# Tuning a nanobody against a Bacillus DUF3221 protein

How does a binder hold a surface that mixes oily side chains with amides and charges of both signs? This site on a DUF3221 domain-containing protein from Bacillus, built from strands and loops, poses that problem: covering its hydrophobic parts must not leave polar neighbours stranded without partners.

Target sequence: MRKIGILVLAFFAFISGCNDKEENKIKTPKMQNLVGFILFKDDKSAVFLEGKHAPEKEDFELSQDRLIRKYKNHVVILGLSQIENKEDLVAGKKMKVWFNTLKESDPPKATIKKFNWL

Starting nanobody: QVQLQESGGGLVQAGDSLRLSCAASGRLIGIKNMGWFRQAPGKEREFVAGINLLDDSTHYADFVKGRFTISRDNVKNTVYLQMNSLKPEDTAVYYCAAVRFDYDLTDVGEIAYWGQGTQVTVSS

Predicted structure:
């Protein structure tokens, strides 16, 4: 884990001589997040349905291609290479996922850094 | 492509009410906050009201608190602005706006998507 928030603590030492506008100027990059549900996963990726409404029971019987077509505008493909314990991912449970960048492919893709259950 | 389509504007008398609607369509991935700005002739576009689409929390500009209420219909992907006790000073083009992720809806420079606007005119 090399991406620690060390830069946040240095702001006082650096900005005392700057025209600081009352706010902290040095910030760690902010990760983006989405809320939703995993519908399908394999060892490398997952089909993620973005939204707060739980998927239908029948959705968990559909192929990856069918899910992408059914939910076209609400699906993100999650890359799982950067999380430990990806085996703990559970389809159908509401969760929040974090990532640095959403790639605007069709469907969009994001390599997630962490997740929490909601 | 995200499209925001406003409706409900019009000409009314001071003291009247109007309800604006904004229907969102397209790829809505990461749209977490939606709301309204307005622009009177010769003025800058200014924040009016916003709603968080995950928890329905709301935020209002100080000048409209108590008279305007923002709400939404999750099934229809539609956000509403109920405007009561309208004043001539409320005359403006009202724009629906949306931000992605944790961008700040109150900052005009962080808006990802805009509607085309709907005119509200309040006569005295």
């Amino acid at each position: 884990m090399r991406k620690i928030g060390i830069l946040v603590l240095a702001f006082f030492a650096f900005i005392s001589g700057c025209n600081d506008k009352e706010e902290n100027k040095i910030k760690t990059p902010k990760m983006q997040n989405l809320v939703g549900f995993i519908l399908f996963k394999d060892d490398k990726s997952a089909v993620f349905l973005e939204g707060k409404h739980a998927p239908e029971k029948e959705d968990f019987e559909l192929s990856q291609d069918r899910l992408i077509r059914k939910y076209k505008n609400h699906v993100v493909i999650l890359g799982l290479s950067q999380i430990e314990n990806k085996e703990d991912l559970v389809a159908g449970k509401k969760m929040k996922v974090w990532f640095n960048t959403l790639k605007e492919s069709d469907p969009p893709k994001a390599t997630i850094k962490k997740f929490n259950w909601l | 492509q995200v499209q925001l389509q406003e409706s409900g504007g019009g000409l009314v008398q001071a003291g009247d009410s109007l309800r604006l609607s904004c229907a969102a369509s397209g790829r809505l991935i990461g749209i977490k906050n939606m709301g309204w700005f307005r622009q009177a002739p010769g003025k800058e576009r200014e924040f009016v009201a916003g709603i968080n689409l995950l928890d329905d929390s709301t935020h209002y500009a100080d000048f409209v608190k108590g008279r305007f209420t923002i709400s939404r219909d999750n099934v229809k992907n539609t956000v509403y602005l109920q405007m009561n006790s309208l004043k001539p000073e409320d005359t403006a083009v009202y724009y629906c706006a949306a931000v992605r992720f944790d961008y700040d809806l109150t900052d005009v420079g962080e808006i990802a998507y805009w509607g085309q606007g709907t005119q509200v005119t309040v006569s005295s």

None of these binders was made or assayed, so every structure and binding effect here is a prediction.

Numbering runs sequentially along each chain rather than by an antibody scheme. Residues belong to the binder unless marked as the target's. Each trial alters the template, the best design so far.

## 1. Positions 99 and 112

What follows from V to T at position 99 and A to N at position 112, two CDR3 residues without steady target contacts?

Predicted binding is essentially unchanged, and the template stays. Neither new polar side chain finds a lasting partner.

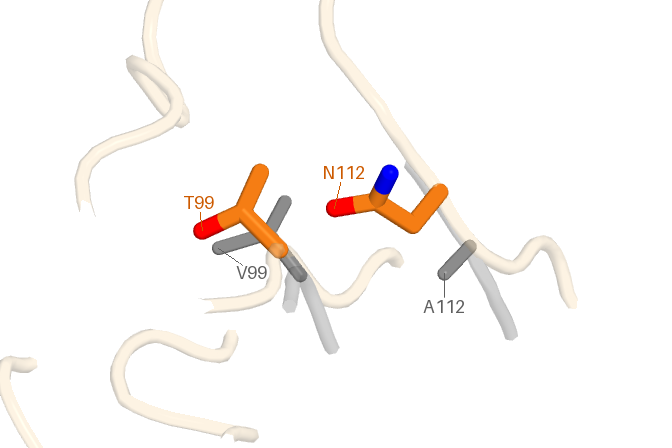
V to T at position 99 and A to N at position 112, with no target residue near enough to draw; close-ups show old side chains gray, new ones orange and target residues blue. These views use one predicted model apiece and draw its polar contacts as dashes; some don't hold up in repeat predictions, and the text doesn't count them.

## 2. Positions 27 and 100

R27 in CDR1 and R100 in CDR3 both form salt bridges with target E104. R27 also hydrogen-bonds to the backbone of target S105 and lies against target P108. What about R to Q at position 27 with R to F at position 100?

Computed binding goes down sharply, and no reliable pose emerges. Removing both positive partners of target E104 is the likely cost.

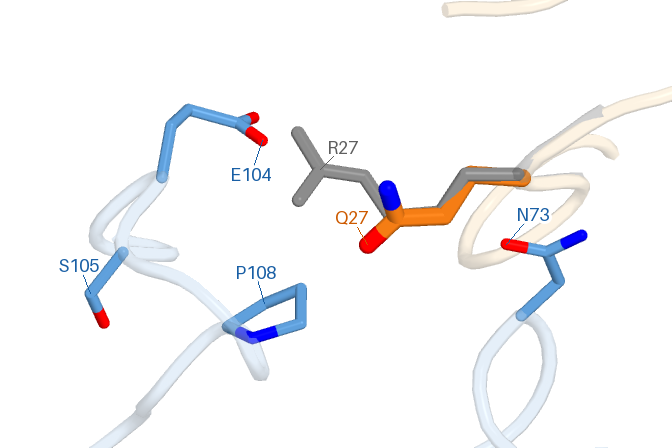
R to Q at position 27, overlaid on the template's pose near target N73, E104, S105 and P108.

## 3. Positions 29 and 56

I29 nestles among target L34, E50, N73, H74 and V76, while D56 in CDR2 grazes target K52. How do I to V at position 29 and D to W at position 56 fare?

Predicted binding is reduced, with the docking uncertain. Valine, one carbon shorter, may underfill its niche, though the bulky tryptophan could also be responsible.

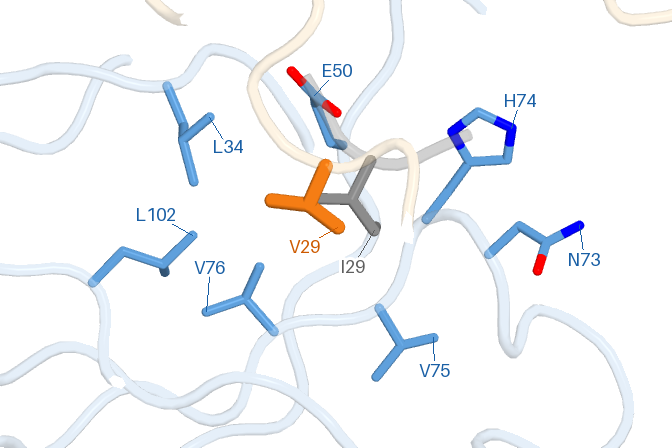
I to V at position 29, among target L34, E50, N73, H74 and V76.

## 4. Positions 30 and 32

G30 brushes target L34 and E50. K32 rests against target N33, hydrogen-bonding to its side chain and backbone. What happens with G to N at position 30 and K to L at position 32?

The pair is predicted to destabilize the complex severely, leaving no dependable pose. Leucine's side chain cannot donate hydrogen bonds, and asparagine may crowd the space glycine left open.

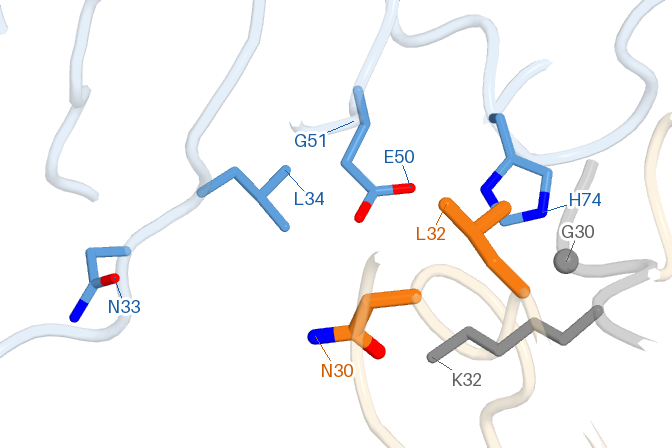
G to N at position 30 and K to L at position 32, near target N33, L34 and E50.

## 5. Positions 26 and 54

G26 lightly touches target N73, and L54 leans on target V35. What comes of G to V at position 26 and L to V at position 54?

Computed binding drops steeply, and the binder has no clear placement. CDR1 may need glycine's backbone freedom, or the shorter residue at 54 may miss target V35.

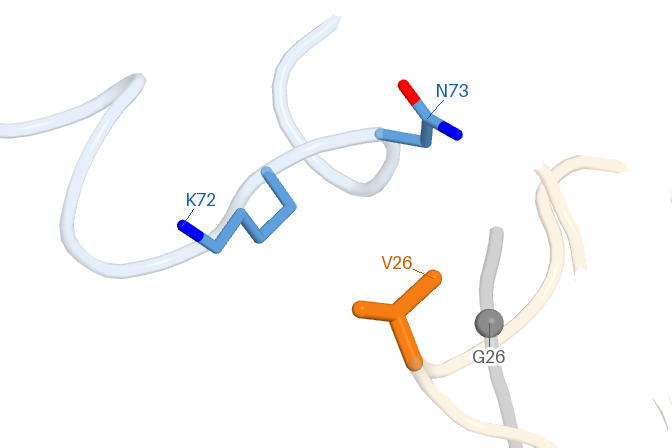
G to V at position 26, beside target K72 and N73.

## 6. Positions 32 and 103

K32 bonds to target N33, whereas Y103 has no steady contact. What if K to L at position 32 accompanies Y to F at position 103?

This is predicted to weaken binding greatly, with no trustworthy pose. Two different pairings now share both the leucine and the outcome, which suggests that K32's hydrogen bonds matter.

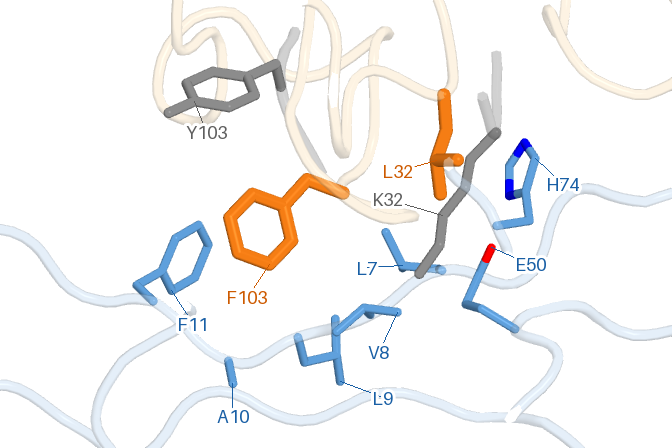
K to L at position 32 and Y to F at position 103, with target L7 to F11, E50 and H74.

## 7. Positions 102 and 103

D102 hydrogen-bonds to target N33, next to the unengaged Y103. What is the effect of D to W at position 102 and Y to L at position 103?

Predicted binding is greatly reduced, and the pose is unresolved. A large indole probably cannot replace a compact hydrogen-bond acceptor, although the leucine may contribute.

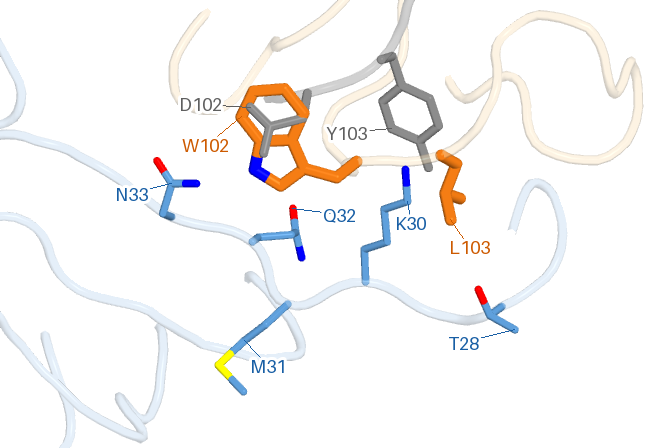
D to W at position 102 and Y to L at position 103, near target K30, M31, Q32 and N33.

## 8. Positions 53 and 102

L53 only skims target K52, while D102 engages target N33. How about L to I at position 53 with D to Q at position 102?

Computed binding goes down, and no convincing pose appears. Glutamine can still hydrogen-bond, so aspartate's charge or shorter reach may matter; the isoleucine's share is unknown.

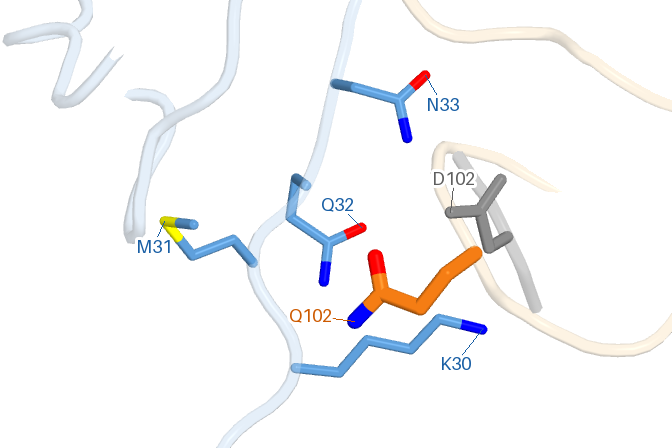
D to Q at position 102, overlaid on the template's pose near target K30, M31, Q32 and N33.

## 9. Positions 26 and 101

G26 borders target N73, and F101 covers target Q32, L34, F99 and L102. Where do G to L at position 26 and F to R at position 101 lead?

They are predicted to destabilize the complex strongly, and its geometry becomes uncertain. A charge probably suits that largely oily patch poorly, and the glycine is lost as well.

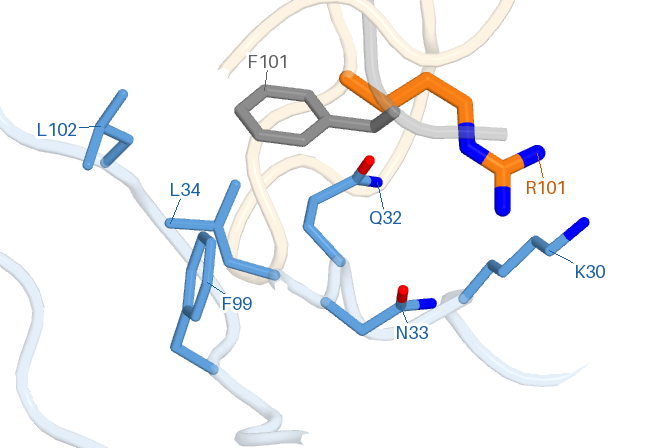
F to R at position 101, overlaid on the template's pose near target Q32, L34, F99 and L102.

## 10. Positions 26 and 27

Beside G26 and its faint contact, R27 reaches target E104, S105 and P108. What results from G to A at position 26 and R to P at position 27?

Predicted binding is much reduced, without a settled pose. Proline cannot form the salt bridge, and both substitutions likely restrict the loop's backbone.

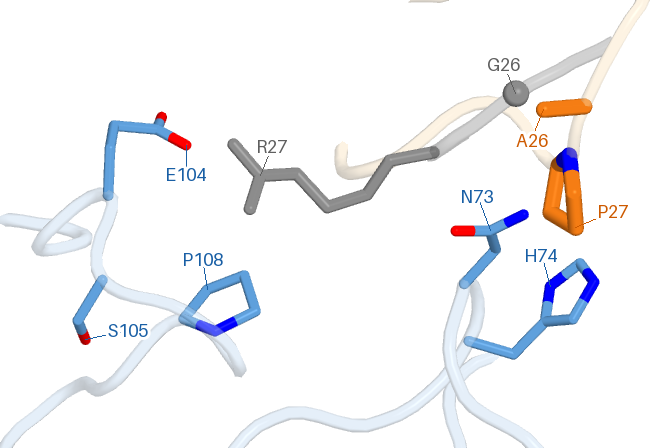
G to A at position 26 and R to P at position 27, overlaid on the template's pose near target N73, E104, S105 and P108.

## 11. Positions 32 and 101

K32 donates hydrogen bonds to target N33, and F101 meets the patch around target L34. What do K to E at position 32 and F to Y at position 101 do?

Computed binding falls a long way, and no firm pose is found. Glutamate, like leucine, lacks lysine's donor group; tyrosine's hydroxyl may add a burial cost.

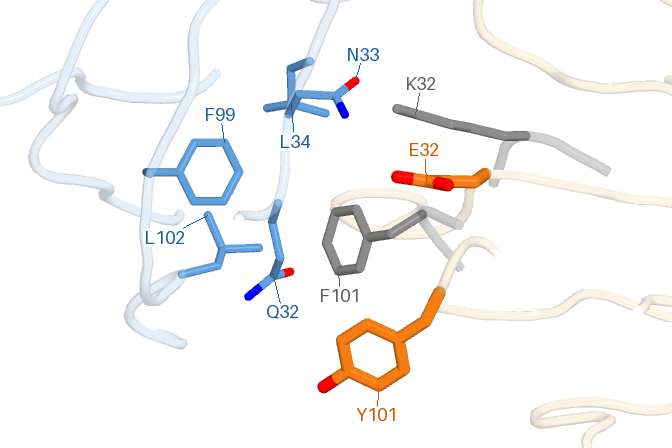
K to E at position 32 and F to Y at position 101, near target Q32, N33, L34, F99 and L102.

## 12. Positions 26 and 53

G26 and L53 make only glancing contacts, with target N73 and K52 respectively. What follows from G to I at position 26 and L to R at position 53?

The pair is predicted to weaken binding heavily, leaving the docking unclear. Arginine may repel target K52. Four replacements of G26 have now accompanied large losses, hinting at a backbone role, though each had a companion substitution.

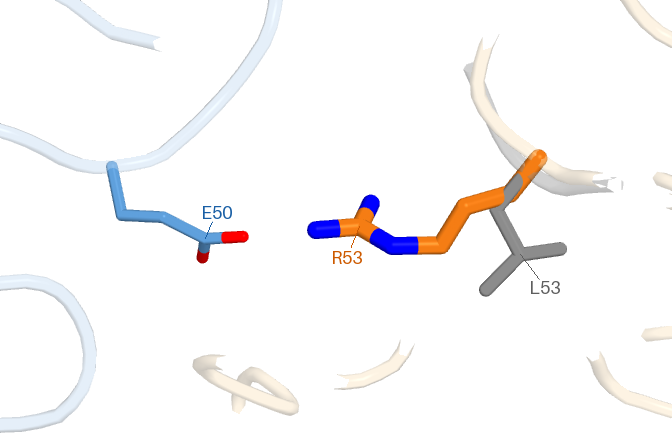
L to R at position 53, overlaid on the template's pose near target E50.

## 13. Positions 101 and 112

F101 lies against target Q32, L34, F99 and L102, while A112 has no steady partner. What happens with F to M at position 101 and A to N at position 112?

Computed binding goes up, and this design becomes the template. The pose shifts, placing M101 against target M31 and N112 against target Q32. New hydrogen bonds join Q1's backbone to target E104, R27 to target N73, and R100 to target Q32. R100 gives up its salt bridge, I29 leaves target V76, and framework R72 no longer sits near the like-charged target K52.

Flexible, uncharged methionine may permit this reseating. N112 brought no evident gain in trial 1, but could help in the new pose.

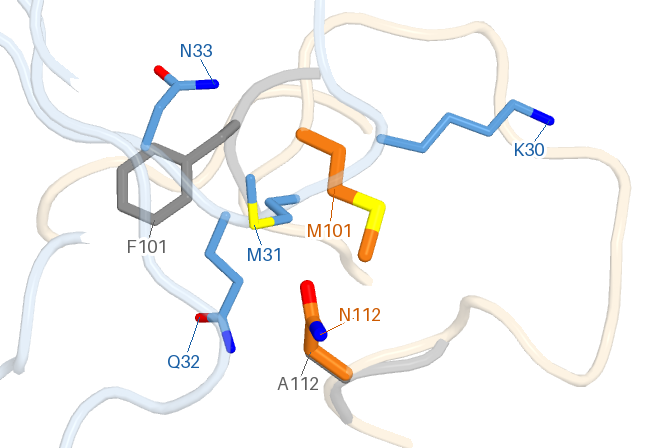
F to M at position 101 and A to N at position 112, with the old binder overlaid on the new pose near target K30, M31, Q32 and N33.

## 14. Positions 110 and 111

E110 now lies against target K30 and forms a salt bridge with it; I111 has no steady contact. What about E to D at position 110 and I to V at position 111?

Predicted binding is improved, and both substitutions enter the template. D110 keeps the same interactions and V111 stays unengaged, so the contacts do not explain the gain.

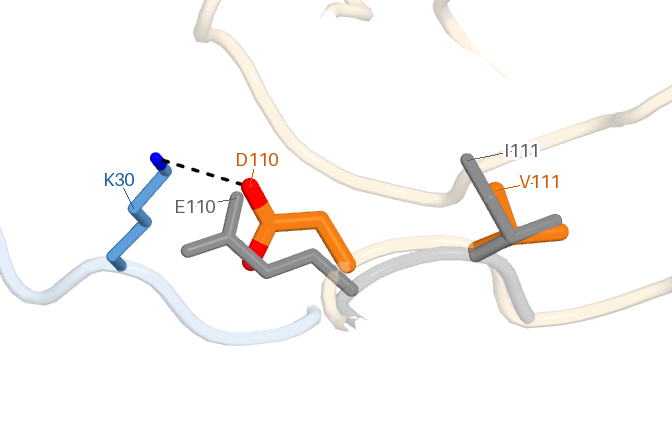
E to D at position 110 and I to V at position 111, near target K30.

## 15. Positions 99 and 103

V99 still lacks a steady partner, but Y103 now rests on target K30 and hydrogen-bonds to the backbone of target T28. How do V to T at position 99 and Y to D at position 103 fare?

They are predicted to stabilize the complex, and both are carried forward. D103 trades tyrosine's contacts for a salt bridge with target K30. R100 gains a backbone hydrogen bond to target N33 but leaves target F99, and D110 keeps its salt bridge while losing its packing. Since T99 makes no steady contact, the added charge pair is the likelier cause.

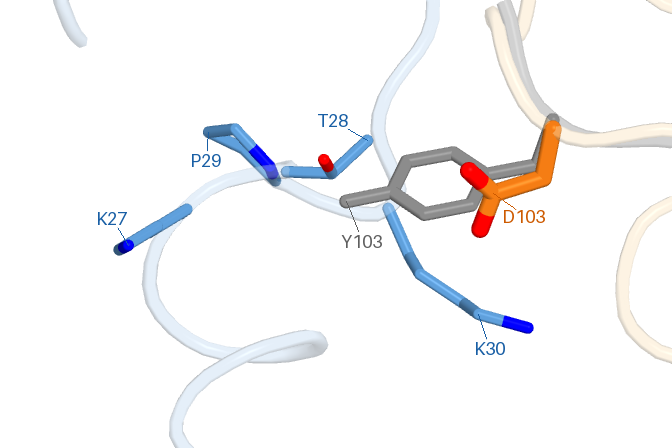
Y to D at position 103, near target K27, T28, P29 and K30.

## 16. Positions 102 and 110

D102 now combines its hydrogen bond to target N33 with a salt bridge to target K96, and D110 pairs with target K30. What comes of D to G at position 102 and D to E at position 110?

Computed binding goes down sharply, so the template stays. G102 scarcely reaches target N33, and I29 loses contact with target L34. E110 keeps the salt bridge and packs against target K30, which points to losing D102 as the probable main cost.

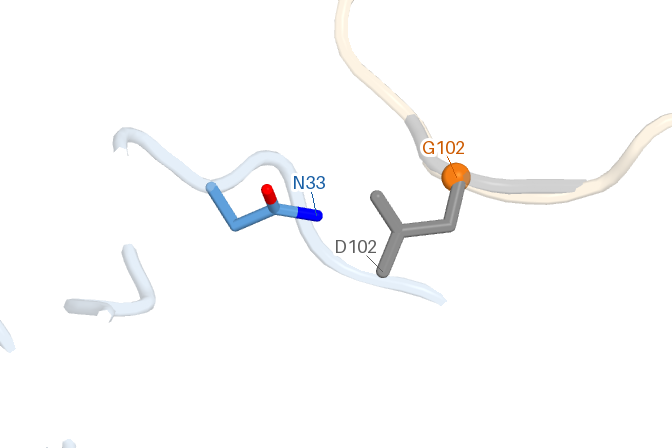
D to G at position 102, with the old binder overlaid on the new pose near target N33.

## What this target wants

The best design, from trial 15, carries T99, M101, D103, D110, V111 and N112, all in CDR3. Its predicted binding is far better than the starting nanobody's, though the modelled interface is only moderately certain.

Final sequence: QVQLQESGGGLVQAGDSLRLSCAASGRLIGIKNMGWFRQAPGKEREFVAGINLLDDSTHYADFVKGRFTISRDNVKNTVYLQMNSLKPEDTAVYYCAATRMDDDLTDVGDVNYWGQGTQVTVSS

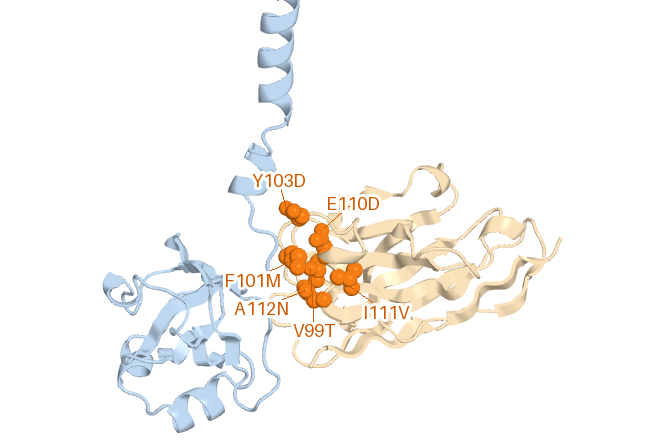
The final complex, with the target pale blue, the binder pale orange and side chains that differ from the start as orange spheres.

In CDR1, the predictions favor arginine at 27 for target E104 and N73, isoleucine at 29 against target L34, E50 and H74, and a lysine donor at 32 for target N33. In CDR3, they favor R100 bonding to target Q32 and N33, flexible methionine at 101 against target K30 and M31, and N112 beside target Q32. Short acids complete the interface: D102 serves target N33 and K96, while D103 and D110 share target K30.

The predictions argue against replacing G26, removing the charges at 27, 32 or 102, shortening I29, or putting arginine or tyrosine at 101. Because substitutions came in pairs, each single-position preference remains an inference.